Student: The target is a bacterial DUF3224 family protein: MQASGTFDITLTPQQDAQPWGRQRLEKVFHGPLDGVSQGEMLAVRTATKGSAGYVALEQVTATLDGRKGMFFLQHSGLMDKGTPTLTVNVVPDSGTGELQGLKGTMTINMEGGKHAYTFSYSLP

The starting nanobody, numbered sequentially along its chain, is: EVQLVESGGGLVQTGDSLRLSCAASGSDIGSYITAWFRQAPGKQRELVARVDHEGITRYADFAKVRFTISRDTAKQTVYLQMSSLRPEDTAVYYCAVLKYYLWYWGQGTQVTVSS

Modelled complex:
């Protein structure tokens, strides 16, 4: 199954004494995935322009193609001198309600200010 | 690399208006979310207002009536028009650009509102 749409995002920096950045993540998803999410992101920039890394976890509360529930997404992202590599996966067995047994991966396009997702998923 | 320089802060009185400016270089701000944040002493940095690549604006509740974000993509400048200022608006105001889940920040400009 594939679901594609857009999202709004808010990233709120948190004040920390650590050498990495921490941000609160909030999204509003539009389209076949229709709902909201909250989560946390950790990131580090390096001295090399365009090189950075981040990880995130976010809890999604949504309707997916008419089925309601919650699930978690785990992000792993790298930027290598401006070239991004990103994975976003459903945390195994994190789906609840009508989303029990949800598996999937998400791609995210944020180039040129776009905020688009494509969610490739399966249910039992 | 994106660089951001804020200006226009200062000491003002309750009820005054103030316009903040943010000069951007190293990226086309029209292509990304640009925003103003503020941070008061002892508090976390909080969103004031933002504008996305389509020109859609969003405001924090405290800013909806009194503040206006705008931009001039030809000049690569982002503005925050603040009116009816109150002592609780006292903070360092930061310009920011969101690229690939990473905020790029200016150095900030101090706004102090006295009674």
């Amino acid at each position: 199954m594939q679901a594609s749409g857009t999202f709004d995002i808010t990233l709120t920096p948190q004040q920390d004494a650590q050498p990495w950045g921490r941000q609160r993540l909030e999204k509003v998803f539009h389209g076949p995935l229709d709902g909201v999410s909250q989560g946390e992101m950790l990131a580090v920039r390096t001295a090399t322009k365009g090189s950075a890394g981040y990880v995130a976890l976010e809890q999604v509360t949504a309707t997916l193609d008419g089925r309601k529930g919650m699930f978690f997404l785990q992000h792993s992202g790298l930027m290598d001198k401006g070239t991004p590599t990103l994975t976003v996966n459903v945390v195994p067995d994190s789906g609840t309600g009508e989303l029990q047994g949800l598996k999937g991966t998400m791609t995210i396009n944020m180039e040129g200010g776009k905020h688009a997702y494509t969610f490739s998923y399966s249910l039992p | 690399e994106v660089q951001l320089v804020e200006s226009g802060g200062g000491l003002v009185q309750t009820g005054d208006s103030l316009r903040l400016s943010c000069a951007a270089s190293g990226s086309d701000i029209g292509s990304y979310i640009t925003a103003w944040f503020r941070q008061a002493p002892g508090k976390q940095r909080e969103l004031v207002a933002r504008v996305d690549h389509e020109g859609i604006t969003r405001y924090a509740d405290f800013a909806k009536v009194r503040f206006t974000i705008s931009r001039d993509t030809a000049k690569q400048t982002v503005y925050l028009q603040m009116s009816s200022l109150r002592p609780e608006d006292t903070a360092v105001y930061y310009c920011a650009v969101l690229k690939y889940y990473l905020w790029y920040w200016g150095q900030g400009t101090q706004v102090t509102v006295s009674s």

Tutor: All structures and binding outcomes here are computed, not measured.

Student: Is S31K/R50K/Y101F predicted to improve on the starting sequence?

Tutor: Yes, so it becomes the parent sequence. In CDR3, Phe101 loses tyrosine's hydrogen bond to target Lys27 but stays among target Ile9, Leu11, Met41, Tyr54 and Met110, a greasy pocket that plausibly suits it. Binder Lys50 adds a hydrogen bond to target Thr10, and Lys31 keeps a backbone bond to target Gly113. No mutation earns the credit alone.

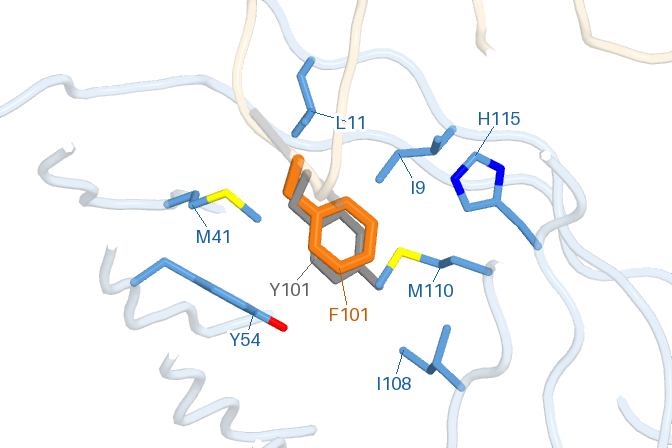
Y101F is shown near target Ile9, Leu11 and Tyr54, with the old side chain gray, the new orange and the target blue. Here and below, any dashes link polar atoms that lie close in one sampled model; a bond that most other predictions lack is treated as absent in the text.

Student: Which is predicted to bind more tightly, I33Q/Y104D or the parent?

Tutor: I33Q/Y104D, which carries forward. In CDR1, Ile33 only grazes the target, whereas Gln33 hydrogen-bonds to the backbone of target Ile9. Binder Asp104 replaces packing against target Arg45 with a salt bridge. Either polar pairing may help.

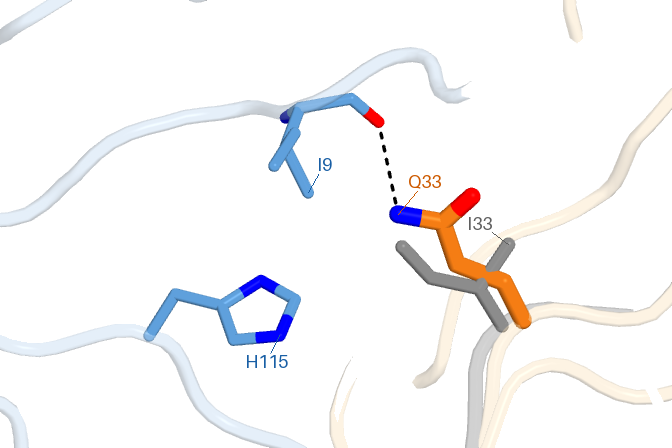
I33Q is shown beside target Ile9 and His115.

Student: Would F101M/L102G/D104E hold the target more firmly?

Tutor: No, less firmly in the prediction. The pose shifts, and binder Met101 loses the ring's contacts with target Phe7, Ile9 and Leu11. Gly102 gives up leucine's packing on target Arg45, though Glu104 keeps the salt bridge. Poorer pocket filling may contribute.

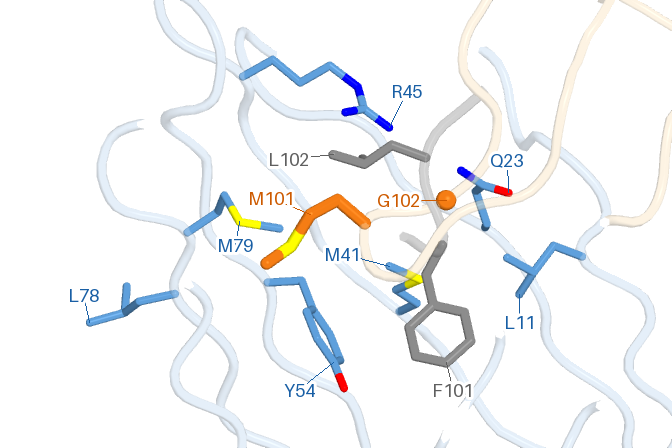
F101M/L102G is shown with target Leu11, Arg45 and Tyr54.

Student: How would you sort K31V/Y100L/L102I: stronger, weaker or unchanged?

Tutor: Predicted to be much weaker. Binder Leu100 keeps tyrosine's contact with target Met79 but not Met110, and binder Trp103 loses a hydrogen bond to target Gln23. Val31 and Ile102 add packing against target Gly112 and Ala52, respectively, apparently without compensating.

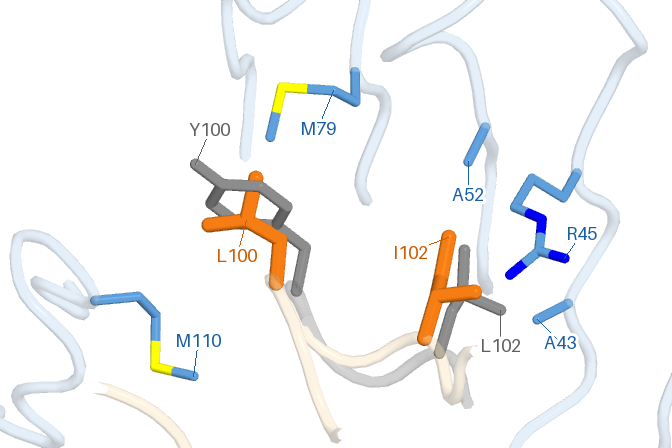
Y100L/L102I is shown with target Arg45, Ala52, Met79 and Met110.

Student: Is the Y100E design a better binder than the parent?

Tutor: No, they are predicted to be on par, so the parent stays. Glu100 leaves target Met79 and Met110 for a salt bridge with target Arg45, while binder Lys31 and Lys50 each lose a hydrogen bond. Gains and losses may cancel.

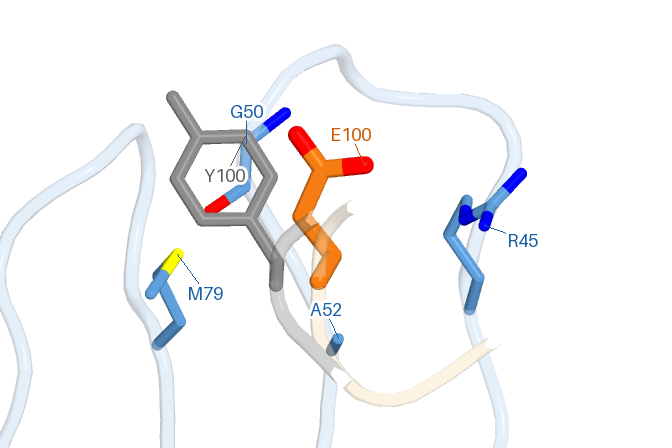
Y100E is shown near target Arg45 and Met79, with the old binder laid onto the new pose.

Student: Is L102M expected to be an improvement?

Tutor: No, roughly equal, and it is not kept. Methionine, similarly hydrophobic, rests against target Arg45 as leucine does and also reaches target Ala52, with no evident benefit.

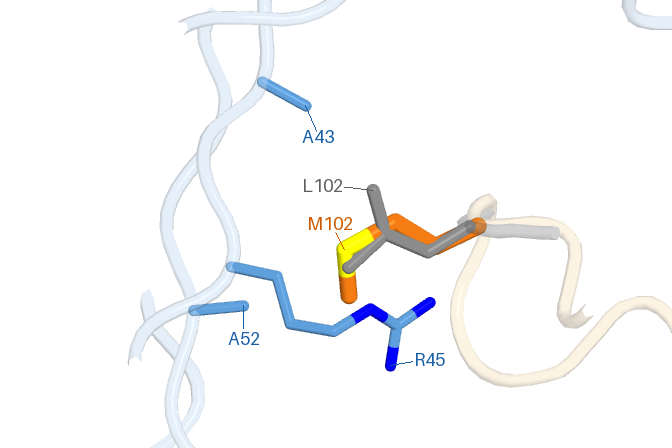
L102M is shown beside target Ala43, Arg45 and Ala52.

Student: Compare K50S/Y100W/L102T with the parent: which binds more tightly?

Tutor: The parent, by a wide predicted margin. In CDR2, the short Ser50 loses lysine's hydrogen bonds to target Ile9 and Thr10. Binder Trp100 spreads over target Tyr54, Met79 and Pro84, and Thr102 trades packing for a hydrogen bond to target Arg45. New contacts need not repay lost ones.

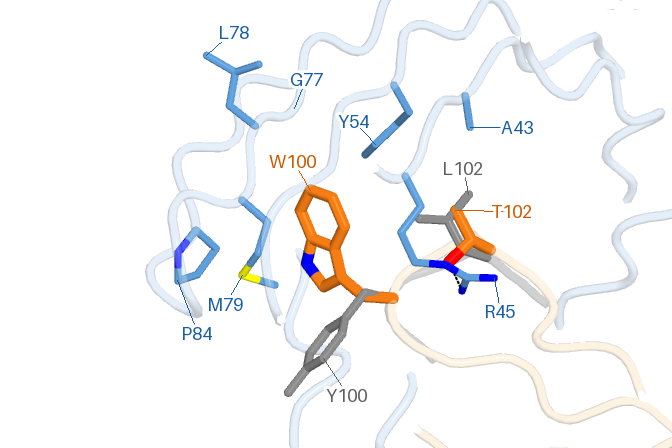
Y100W/L102T is shown with target Arg45, Tyr54, Met79 and Pro84.

Student: Would L98Y/L102G give a firmer hold?

Tutor: No, a looser one is predicted. Binder Tyr98 lies against target Leu11 just as leucine does, but Gly102 has no side chain to lay against target Arg45. Glycine may also make CDR3 floppier.

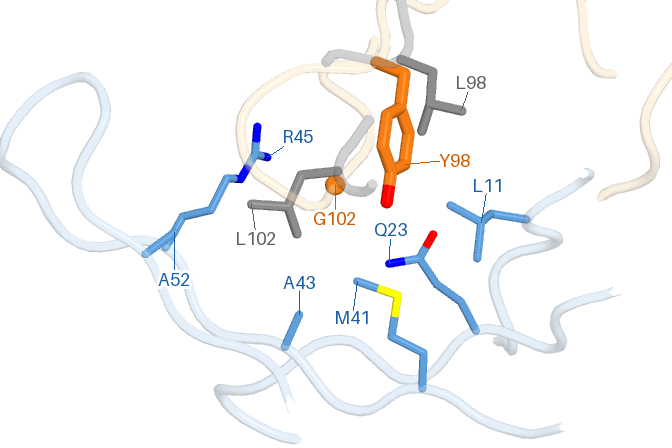
L98Y/L102G is shown with target Leu11, Gln23 and Arg45.

Student: Does L98E count as stronger, weaker or no change?

Tutor: Much stronger in the prediction, and it becomes the parent. This CDR3 residue exchanges packing on target Leu11 for a hydrogen bond to target His115. As the only mutation, it earns the credit, probably because a carboxylate makes a good partner for histidine.

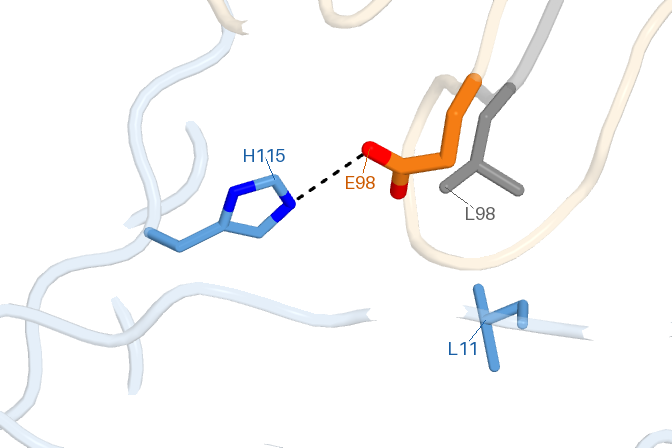
L98E is shown with target Leu11 and His115.

Student: Is K31L/D104G a better binder than this parent?

Tutor: No, it is predicted to be far poorer. Binder Leu31 makes a backbone bond to target Gly113, which lysine now only brushes, but Gly104 loses the salt bridge to target Arg45. The missing charge pair is the likelier cause.

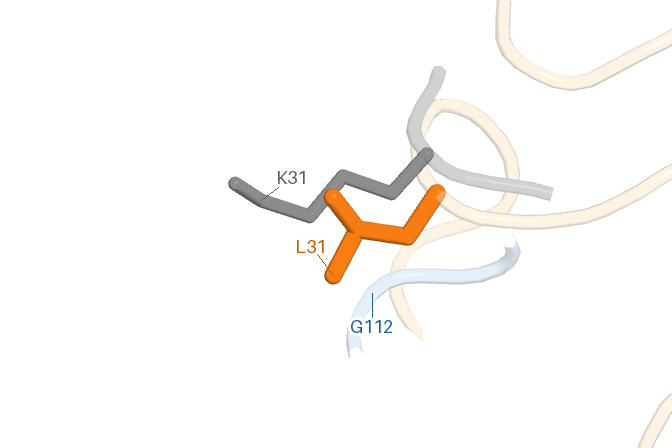
K31L is shown beside target Gly112.

Student: Is K31R predicted to improve on the parent?

Tutor: No, it is about equal, so lysine stays. Both positive residues merely skim target Gly112 and Gly113, which suggests the swap has little to act on.

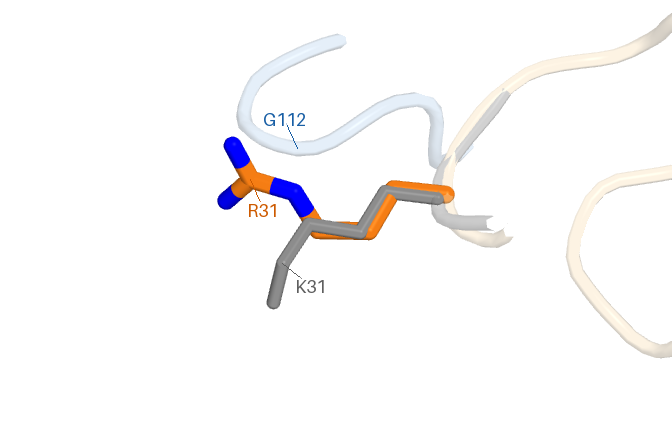
K31R is shown beside target Gly112.

Student: Which binds more tightly, E98G/L102V or the parent?

Tutor: The parent is predicted to, by far. The design yields no reliable pose, so contacts cannot explain the result. Glycine cannot make glutamate's bond to target His115, but valine's effect is not separable.

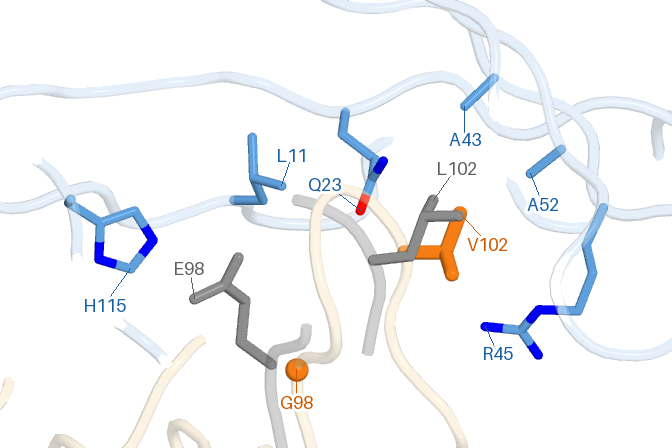
E98G/L102V is shown with target Leu11, Arg45 and His115.

Student: With E98I/L102R, would the binder hold on more firmly?

Tutor: No, far less firmly by prediction, and its placement is again too uncertain to read contacts. Isoleucine removes the partner for target His115, and arginine might repel target Arg45, but both explanations are inferences.

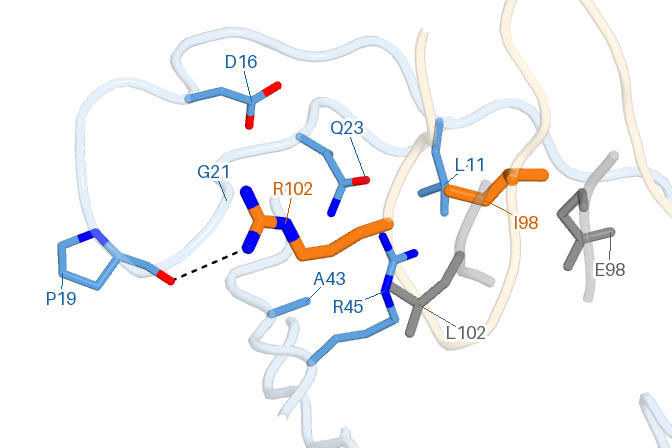
E98I/L102R is shown with target Leu11, Gln23 and Arg45.

Student: Where does Y100L/W103P fall: stronger, weaker or unchanged?

Tutor: Much weaker, as modelled. Binder Leu100 still touches target Met79 and Met110, but Pro103 loses tryptophan's packing and hydrogen bond with target Leu11. Proline lacks a hydrogen-bond donor and constrains the backbone, so it is the likelier culprit.

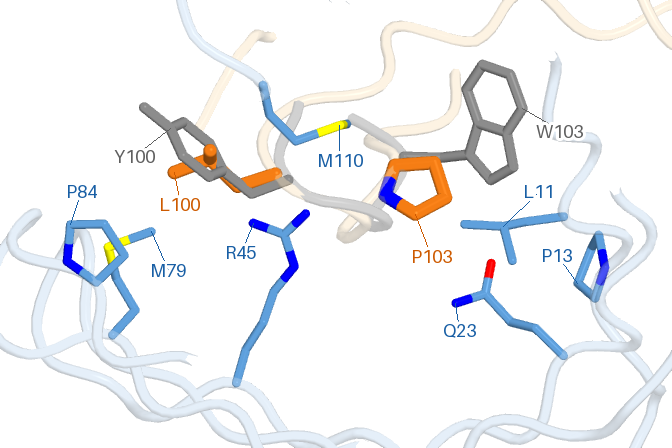
Y100L/W103P is shown with target Leu11, Gln23, Met79 and Met110.

Student: Is K31R/Y100G/F101Y a better binder than the parent?

Tutor: No, a poorer one is expected. Binder Arg31 stays peripheral, Gly100 gives up packing on target Met79 and Met110, and Tyr101 loses target Phe7 and Ile108. Reduced hydrophobic contact at either CDR3 position could be responsible.

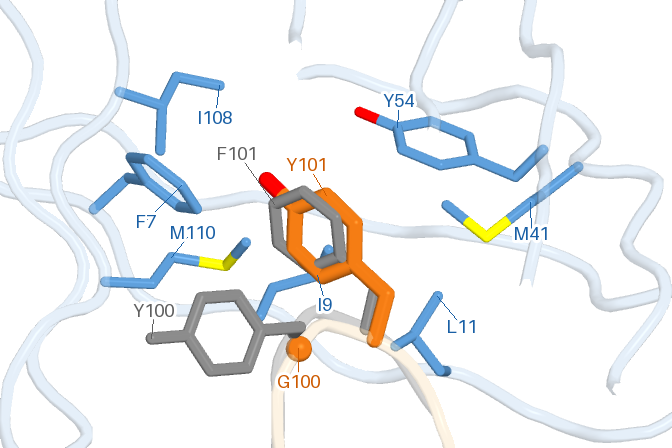
Y100G/F101Y is shown with target Phe7, Ile108 and Met110.

Student: Is D52N/Y100R predicted to be an improvement?

Tutor: Yes, and it is kept. In CDR2, Asp52 sits near the like-charged target Asp8, whereas neutral Asn52 hydrogen-bonds to it. Binder Arg100 preserves packing on target Met79 and Met110 and adds Pro84. Relieved repulsion is plausible, though neither mutation is isolated.

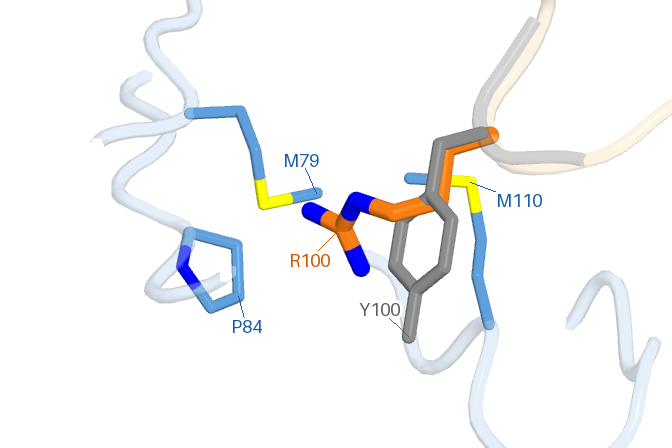
Y100R is shown with target Met79, Pro84 and Met110.

Student: Which design is best overall?

Tutor: The one carrying S31K/I33Q/R50K/D52N/L98E/Y100R/Y101F/Y104D, which has a confidently modelled interface and is predicted to bind far better than the start: EVQLVESGGGLVQTGDSLRLSCAASGSDIGKYQTAWFRQAPGKQRELVAKVNHEGITRYADFAKVRFTISRDTAKQTVYLQMSSLRPEDTAVYYCAVEKRFLWDWGQGTQVTVSS

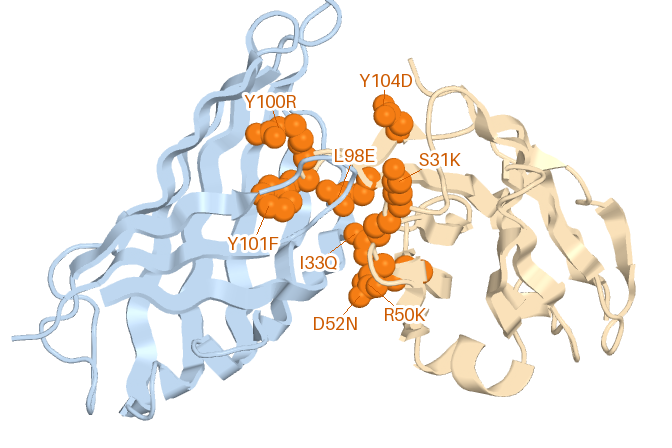
The final complex is shown with the target pale blue, the binder pale orange and the mutated side chains as orange spheres.

Student: What does this target want from a binder?

Tutor: The predictions favor a hydrophobic CDR3 core flanked by acids. Binder Phe101 fills the pocket around target Ile9, Met41 and Tyr54, Trp103 lies against target Leu11, and leucine or methionine at 102 rests on target Arg45. Binder Glu98, the clearest single gain, pairs with target His115, and Asp104 with target Arg45.

Along the target strand from Asp8 to Thr10, they favor hydrogen-bond donors: binder Gln33, Lys50 and Asn52. Binder position 31 accepts lysine or arginine, and 100 accommodates tyrosine, glutamate or arginine.

They argue against an acid at binder position 52, removing the acids at 98 or 104, shortening Lys50, replacing Phe101 or Trp103, and putting glycine at CDR3 contacts, although these warnings mostly rest on designs with several mutations at once.